The target is a cadherin domain of human Protocadherin Fat 4.

Target sequence: SRPVYSFDIPEDTIPGSLVAAILATDDDSGVNGEITYIVNEDDEDGIFFLNPITGVFNLTRLLDYEVQQYYILTVRAEDGGGQFTTIRVYFNILDVNDNPPIF

Starting binder sequence: GKKVEINVAFQRFSSKLSEKYYKLLDKLVEEFAKQLKELEEKGVEITIIFVFPSDSYSEKEIEEIFERAEKILRKYLGSKVVRLKPKLYKSQ

A model of the two together, with the target as the first chain:
């Protein structure tokens, strides 16, 4: 089955922040262990940037929980031998606003 | 007082965790730690959450990965507070 990861991201996270990483290894491949990470073209939203060499996600713009509560990305992790796996990633946006007291 | 929480997922393709796996893991964690150095130098408190699919790793494997990763992260980030916690996922 396809790996699935869920990451909780506060909505007040500052753009540019490092928010998550996928550290993939394949000790069966026979290559030097280098992995390339690619976000599926249909899932690219421009909000979470994935570094194709390091597997690190950075946030590129402000989040707003009231506008969008989660993001789903499909990530392809490829070794140098043409083998790959597909990883589903959920970014769950956390509401960090305090509400007024209830009367 | 600024704080950052970073989720790091460990994805494996192998059914066994060999010495080759651990050497690759060490390299990956080392490169990750270098990227965090900018945050540590600015006095940001860093919490790293290590995310493991619950059906892919045993508790002993998680302990070994955690110990190795913690040692490397503390080497690069110094004696500043770095909180490390495992988080288990049930796979679907």
């Amino acid at each position: 089955s396809r790996p699935v990861y869920s990451f909780d991201i506060p909505e007040d996270t500052i753009p540019g922040s490092l928010v998550a990483a996928i550290l993939a290894t394949d000790d069966d491949s026979g290559v030097n262990g280098e992995i390339t990470y690619i976000v599926n073209e249909d899932d690219e939203d421009g909000i979470f940037f994935l570094n194709p060499i390091t597997g690190v996600f950075n946030l590129t713009r402000l989040l707003d929980y009231e506008v969008q509560q989660y993001y789903i990305l499909t990530v392809r992790a490829e070794d140098g031998g043409g083998q790959f796996t597909t990883i589903r990633v959920y970014f769950n946006i956390l509401d960090v606003n305090d509400n007024p007291p209830i009367f | 007082g600024k704080k950052v929480e970073i989720n790091v997922a460990f994805q494996r393709f192998s059914s066994k965790l060999s010495e080759k796996y651990y050497k690759l893991l060490d390299k990956l964690v080392e490169e990750f730690a270098k990227q965090l150095k900018e945050l540590e130098e600015k006095g940001v408190e860093i919490t790293i959450i290590f995310v493991f699919p619950s059906d892919s790793y045993s508790e002993k494997e998680i302990e070994e990965i955690f110990e190795r990763a913690e040692k490397i992260l503390r080497k690069y980030l110094g004696s500043k507070v770095v909180r490390l916690k495992p988080k288990l996922y049930k796979s679907q």

All structures and binding outcomes here are computed from modelled interfaces, not measured.

## Step 1: L39E

The predicted consequence of L39E is greatly strengthened binding. Leucine at this position in the binder's first helix has no lasting contact with the target, whereas glutamate rests against target L18. Binder N7 also gains a hydrogen bond to the backbone of target V19. Glutamate may suit a partly exposed rim, though the contacts hardly explain so large a gain. This design becomes the parent, the best so far and the base for further changes.

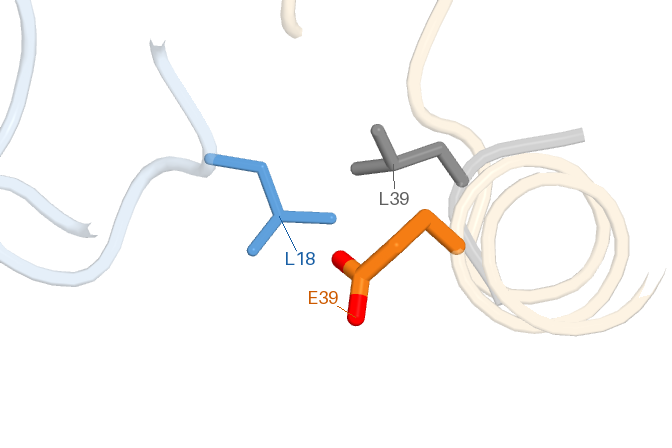
L39E beside target L18, with the old side chain gray, the new one orange and target residues blue. Only one of the repeated predictions is pictured each time, with dashes for its possible hydrogen bonds; the text counts only contacts that most of the models share.

## Step 2: N7F

The binder bearing N7F is predicted to stick to the target less well than the parent. Position 7 is on the binder's first strand, which pairs with the target backbone at V19 and A21. Phenylalanine keeps that pairing and lies against target F7 and D8, but cannot make asparagine's side-chain hydrogen bonds to the backbone of target D8 and V19. In this background the ring apparently fails to repay them, and N7 stays.

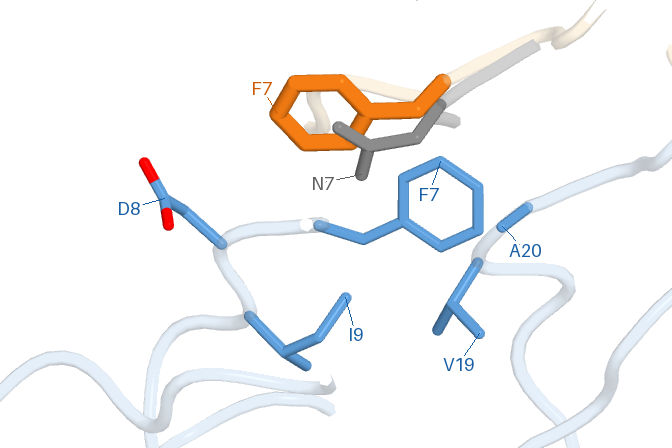
N7F among target F7, D8, V19 and A20.

## Step 3: Y21F

Were the binder to take on Y21F, the expected result would be a large loss of binding. Tyrosine, in the first helix, lies against target T25 and D27. Without the hydroxyl, the ring meets target L23 and T25 instead, and the binder shifts on the target. A polar tip may suit this polar loop better. The parent is kept.

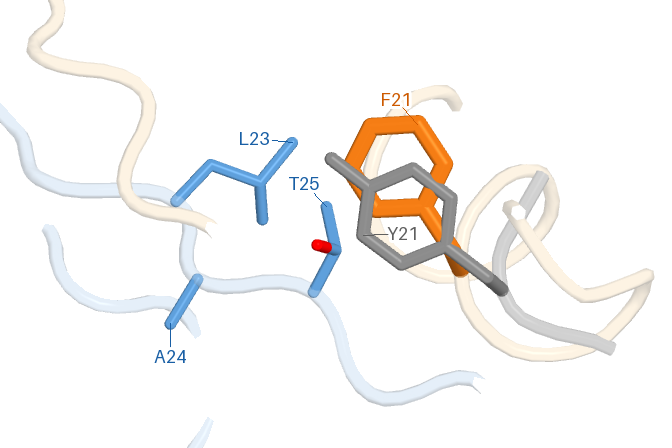
Y21F near target L23, A24 and T25, with the old binder laid onto the new pose.

## Step 4: F10Y

Assessed with F10Y, the binder underperforms the parent in predicted binding. Both rings touch target L23 from the first strand, but the backbone hydrogen bond from position 10 to target Y5 disappears. Binder N7 also loses hydrogen bonds to target D8 and V19, suggesting that the added hydroxyl unsettles the strand. F10 stays.

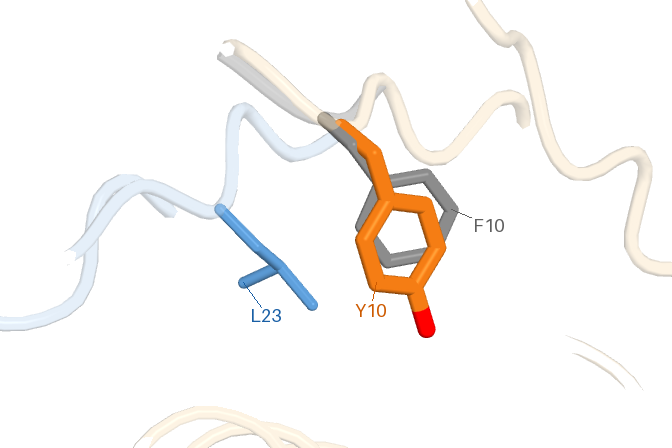
F10Y beside target L23.

## Step 5: F10W

It would seem that F10W leaves predicted affinity lower. The larger ring still meets target L23, but again the bond to target Y5 and the side-chain bonds of binder N7 are lost. Extra bulk seems to disturb the strand without reaching any new partner, and the change is dropped.

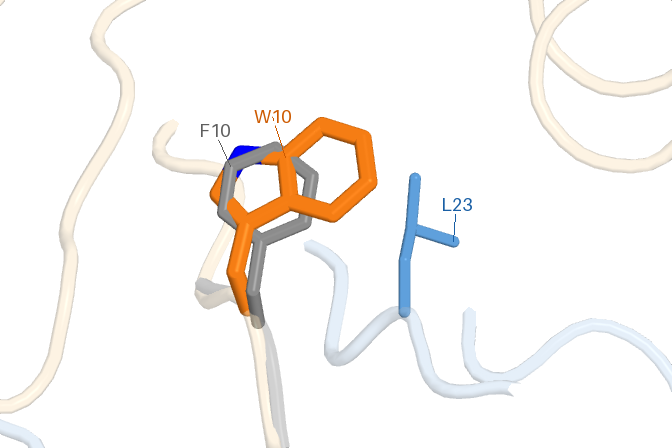
F10W beside target L23.

## Step 6: F10N

Predicted affinity following F10N, with the parent as reference, decreases. The small polar side chain only grazes target Y5 and L23, and the binder shifts position. Taken together, the replacements so far suggest that position 10 favors a hydrophobic side chain of moderate size. The parent stands.

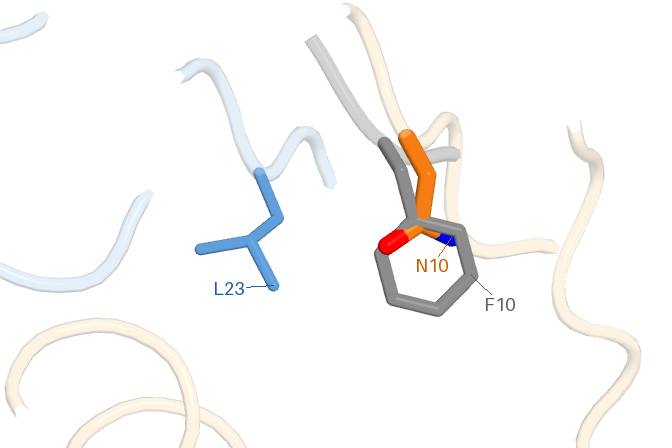
F10N near target L23.

## Step 7: I6L/L25N/F32H

The computed consequence of I6L/L25N/F32H is greatly weakened binding. In the parent, binder I6 lies on target L18 and A20, binder L25 brushes target T25, and binder F32 covers target A21, L23 and V56. The variant has no reliable bound arrangement, so its contacts are unknown. Histidine over a hydrophobic patch is a plausible liability, but the changes cannot be separated, and none is kept.

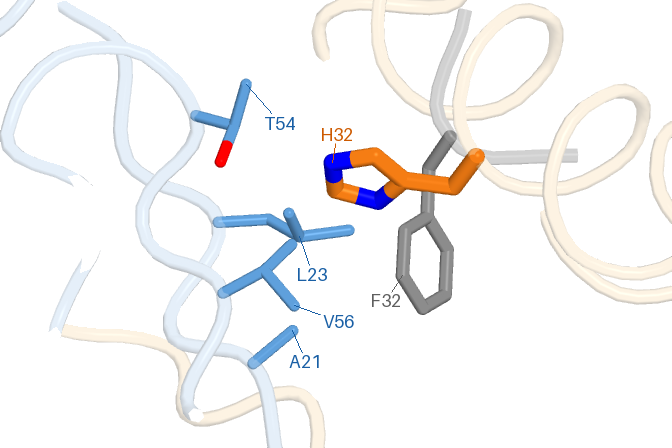
F32H near target A21, L23, T54 and V56, with the variant laid onto the earlier design's pose.

## Step 8: N7F/L25M/L88V

The binder bearing N7F/L25M/L88V is predicted to stick better than the parent. Binder F7 again trades side-chain hydrogen bonds for contact with target F7 and D8. In the helix, flexible M25 reaches hydrophobic target L23, where leucine only skimmed target T25. Position 88, on the third strand, stays clear of the target. Since N7F alone is unfavorable, the gain presumably depends on one or both accompanying changes. All three carry forward in the new parent.

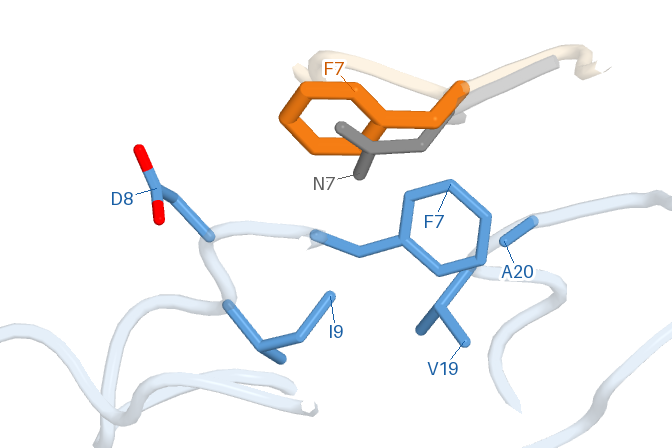
N7F among target F7, D8, V19 and A20.

## Step 9: L24N

Were the binder to take on L24N, the prediction would be essentially no change in binding. Leucine in the helix touches target T25 and D27, while asparagine keeps only T25. These neighbors are polar, which may be why a hydrophobic side chain is dispensable. The parent retains L24.

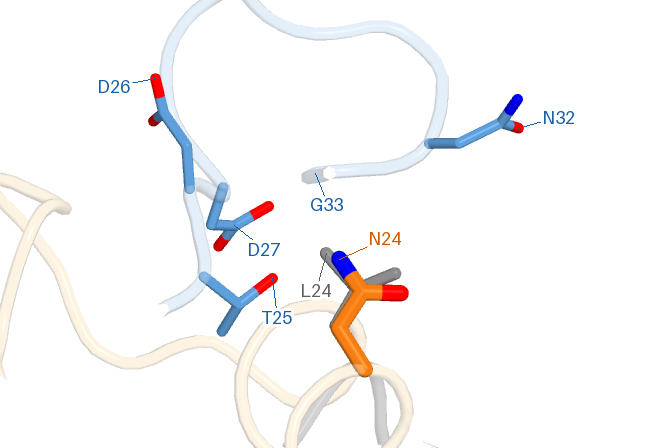
L24N near target T25, D26 and D27.

## Step 10: Q11R/L24A/V29I

Assessed with Q11R/L24A/V29I, the binder falls far short of the parent in modelled binding. Binder Q11, just past the first strand, hydrogen-bonds to target Y5 and touches target P3. Arginine gives up both and bonds to target T85 instead. In the helix, A24 loses target D27, while I29 gains firmer contact with target L23. The lost glutamine bond and the shortened residue 24 are both possible causes. The set is discarded.

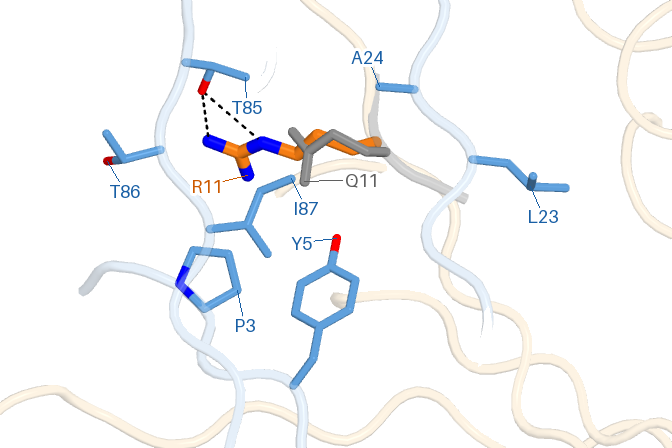
Q11R among target P3, Y5, A24, T85 and I87.

## Step 11: F7Y/Q35M/S91A

It would seem that F7Y/Q35M/S91A leaves predicted affinity about where it was. Binder Y7 keeps the ring contacts and adds a hydrogen bond to the backbone of target D8. In the helix, M35 exchanges target L18 for T54 while keeping V56, and A91 in the binder's tail meets target S1. The extra bond brings no net benefit in this combination, so the parent stays.

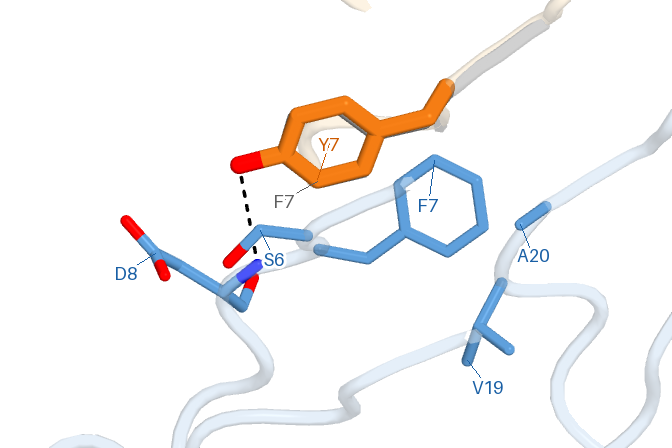
F7Y among target F7, D8, V19 and A20.

## Step 12: F10I/F13L/K16R

Computed affinity following F10I/F13L/K16R is maintained relative to the parent. Binder F13 extends from a loop into a pocket lined by target A24, D26, I35, A77, F84 and T85. Leucine reaches all but F84 and adds a backbone bond to target T25. Binder I10 sits on target L23, which F10 now only grazes, and binder R16 remains peripheral. Aliphatic side chains appear adequate at 10 and 13, but the parent is unchanged.

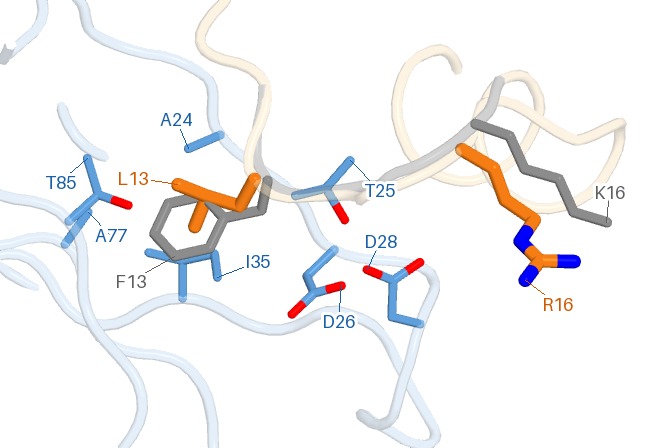
F13L and K16R near target A24, D26, D28, I35, A77 and T85.

## Step 13: F13N/L24A/V51L

The predicted consequence of F13N/L24A/V51L is much weaker binding. Binder N13 hydrogen-bonds to target T25 and T85 but loses phenylalanine's packing throughout the pocket. Binder A24 scarcely reaches target T25, and L51 on the second strand moves from target Y5 to F7. The underfilled pocket is a likely cause, though L24A also appears in the large loss of step 10. None is carried forward.

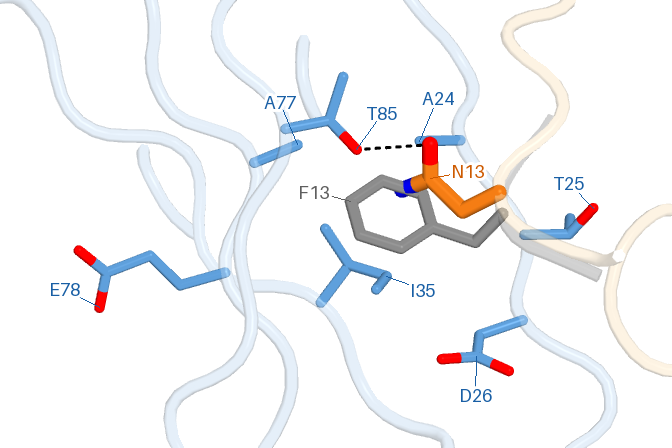
F13N among target A24, T25, I35, A77 and T85.

## Step 14: I6V/S18P/S91V

The binder bearing I6V/S18P/S91V is expected to stick far worse than the parent. Binder V6 keeps target L18 and adds V19, and V91 meets target P3. Proline at binder loop position 18 touches target D27 but cannot donate serine's hydrogen bond to it, and binder S15 loses its backbone bond to target D28. Proline may distort the loop facing these acids, although its effect is not isolated. The parent is kept.

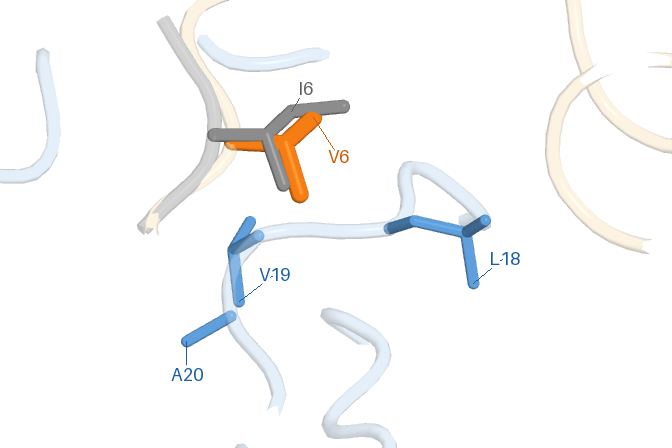
I6V beside target L18, V19 and A20.

## Step 15: Y21F

Were the current parent to take on Y21F, the modelled result would be a loss of binding. This time the ring stays on target T25 and D27 and the backbone bond to D27 survives, while binder M25 slips off target L23. The local contacts do not explain the loss, but the hydroxyl is favored in both backgrounds. Y21 stays.

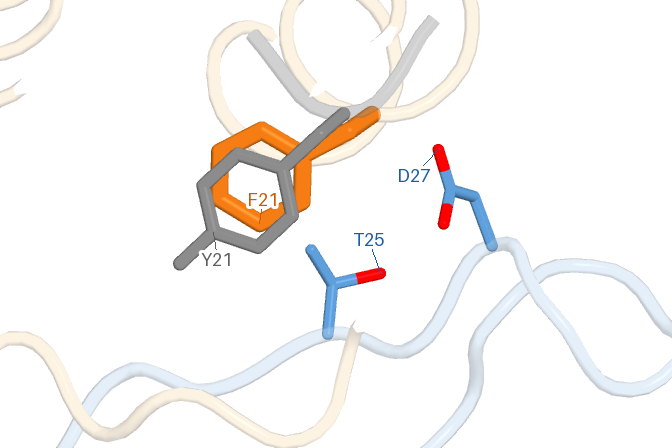
Y21F beside target T25 and D27.

## Step 16: E39M

Assessed with E39M, the binder underperforms the parent in computed binding. Glutamate now only brushes target G16 and L18, and methionine makes no lasting contact. Farther away, binder S14 and S15 lose bonds to target D27 and D28. With both leucine and methionine faring worse than glutamate, this rim position seems to prefer a polar or charged residue. E39 stays.

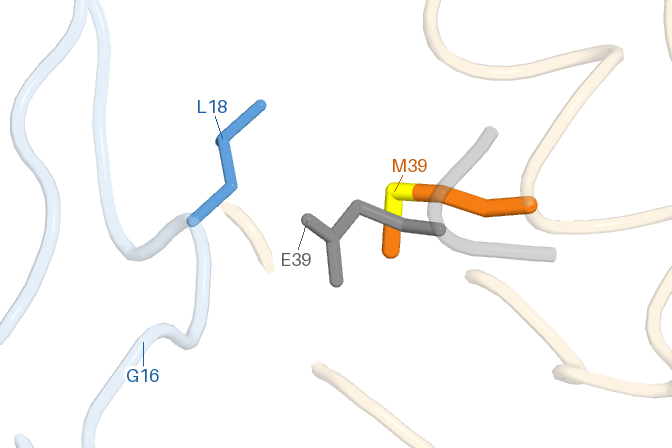
E39M near target G16 and L18.

## Step 17: K16Y

It would seem that K16Y leaves modelled affinity lower. Both side chains at this binder loop position make only glancing contact with target D27, but neighboring binder S15 loses its backbone bond to target D28. Lysine's positive charge may help near these acids even without a salt bridge, consistent with arginine being tolerated in step 12. The change is dropped.

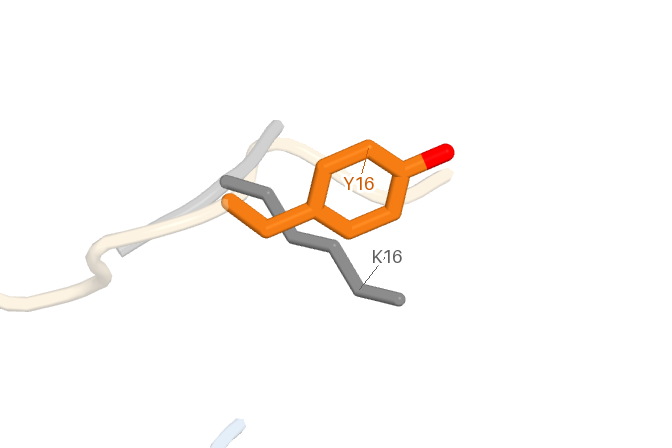
K16Y, with no target residue close enough to be drawn.

## Step 18: F13L/L24E/K90L

Predicted affinity following F13L/L24E/K90L holds at about the parent's level. Binder L13 again fills most of its pocket and bonds to the backbone of target T25. Binder E24 loses target D27 and only skims T25, while L90 in the tail newly grazes target V4. The result supports leucine as a workable occupant of the pocket, but the parent is retained.

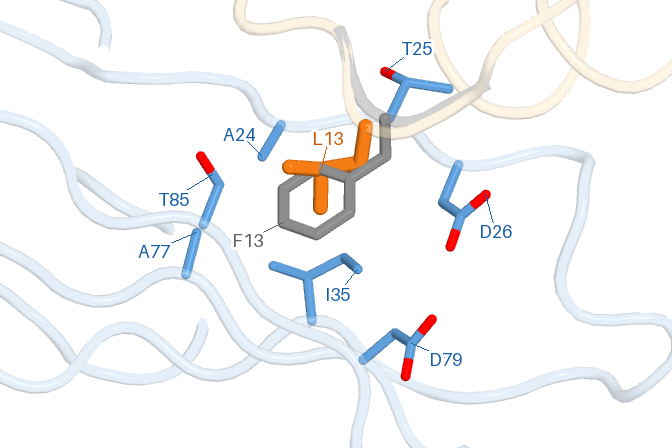
F13L among target A24, T25, D26, I35, A77 and T85.

## Step 19: D55E

The expected consequence of D55E is preserved binding. Aspartate in this binder loop has no lasting target contact, and the longer glutamate just brushes target S1. Keeping the same charge at the edge of the interface plausibly matters little, and the change is not adopted.

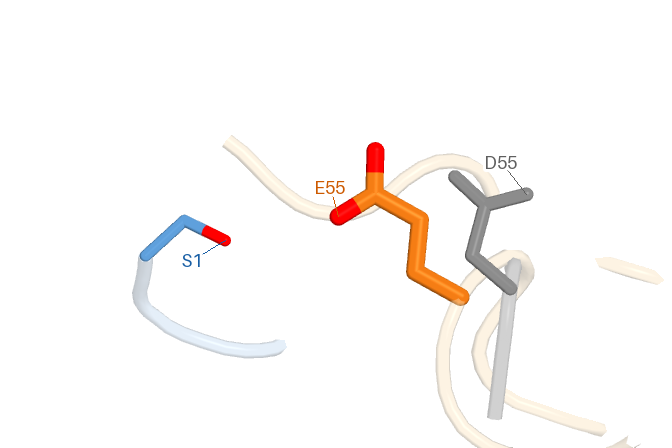
D55E near target S1.

## What the predictions favor

The best design is that of step 8, carrying N7F/L25M/L39E/L88V. Its modelled interface is confident, and its predicted binding is far better than the starting binder's.

Final binder sequence: GKKVEIFVAFQRFSSKLSEKYYKLMDKLVEEFAKQLKEEEEKGVEITIIFVFPSDSYSEKEIEEIFERAEKILRKYLGSKVVRLKPKVYKSQ

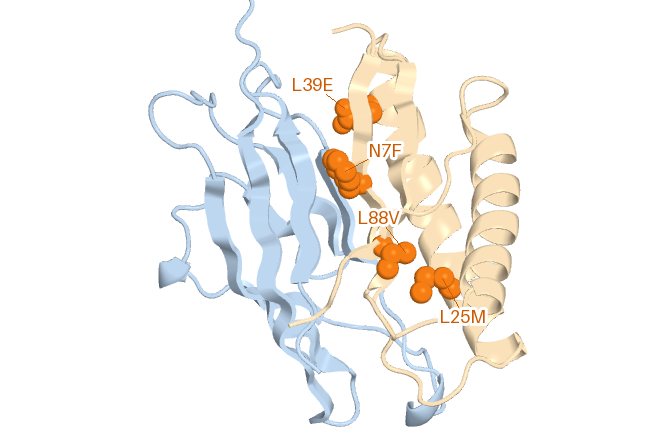
The whole final complex, with the target pale blue, the binder pale orange and side chains that differ from the start as orange spheres.

The predictions favor a binder strand whose residues 7 and 9 pair with the target backbone at V19, A21 and L23. Beside it, binder I6, V8, M25, L28, F32 and L36 cover the hydrophobic surface around target L18, A21 and L23. Binder V51 and P53 lie on target Y5, to which binder Q11 hydrogen-bonds. Binder position 13 appears to need a sizeable hydrophobic residue, phenylalanine or leucine, for the pocket around target I35 and A77.

At target D27 and D28, the predictions favor hydrogen-bond donors such as binder S14, S15 and S18, with tyrosine at 21 and a positive residue at 16. Glutamate is preferred at binder 39. Binder 24 tolerates asparagine or glutamate, and the ring at 7 succeeds only alongside other changes.

The single changes to avoid in the binder are tyrosine, tryptophan or asparagine at 10, phenylalanine at 21, tyrosine at 16, and leucine or methionine at 39. Q11R, F13N, S18P, L24A and F32H are also suspect, though each is seen only within a combination predicted to bind poorly.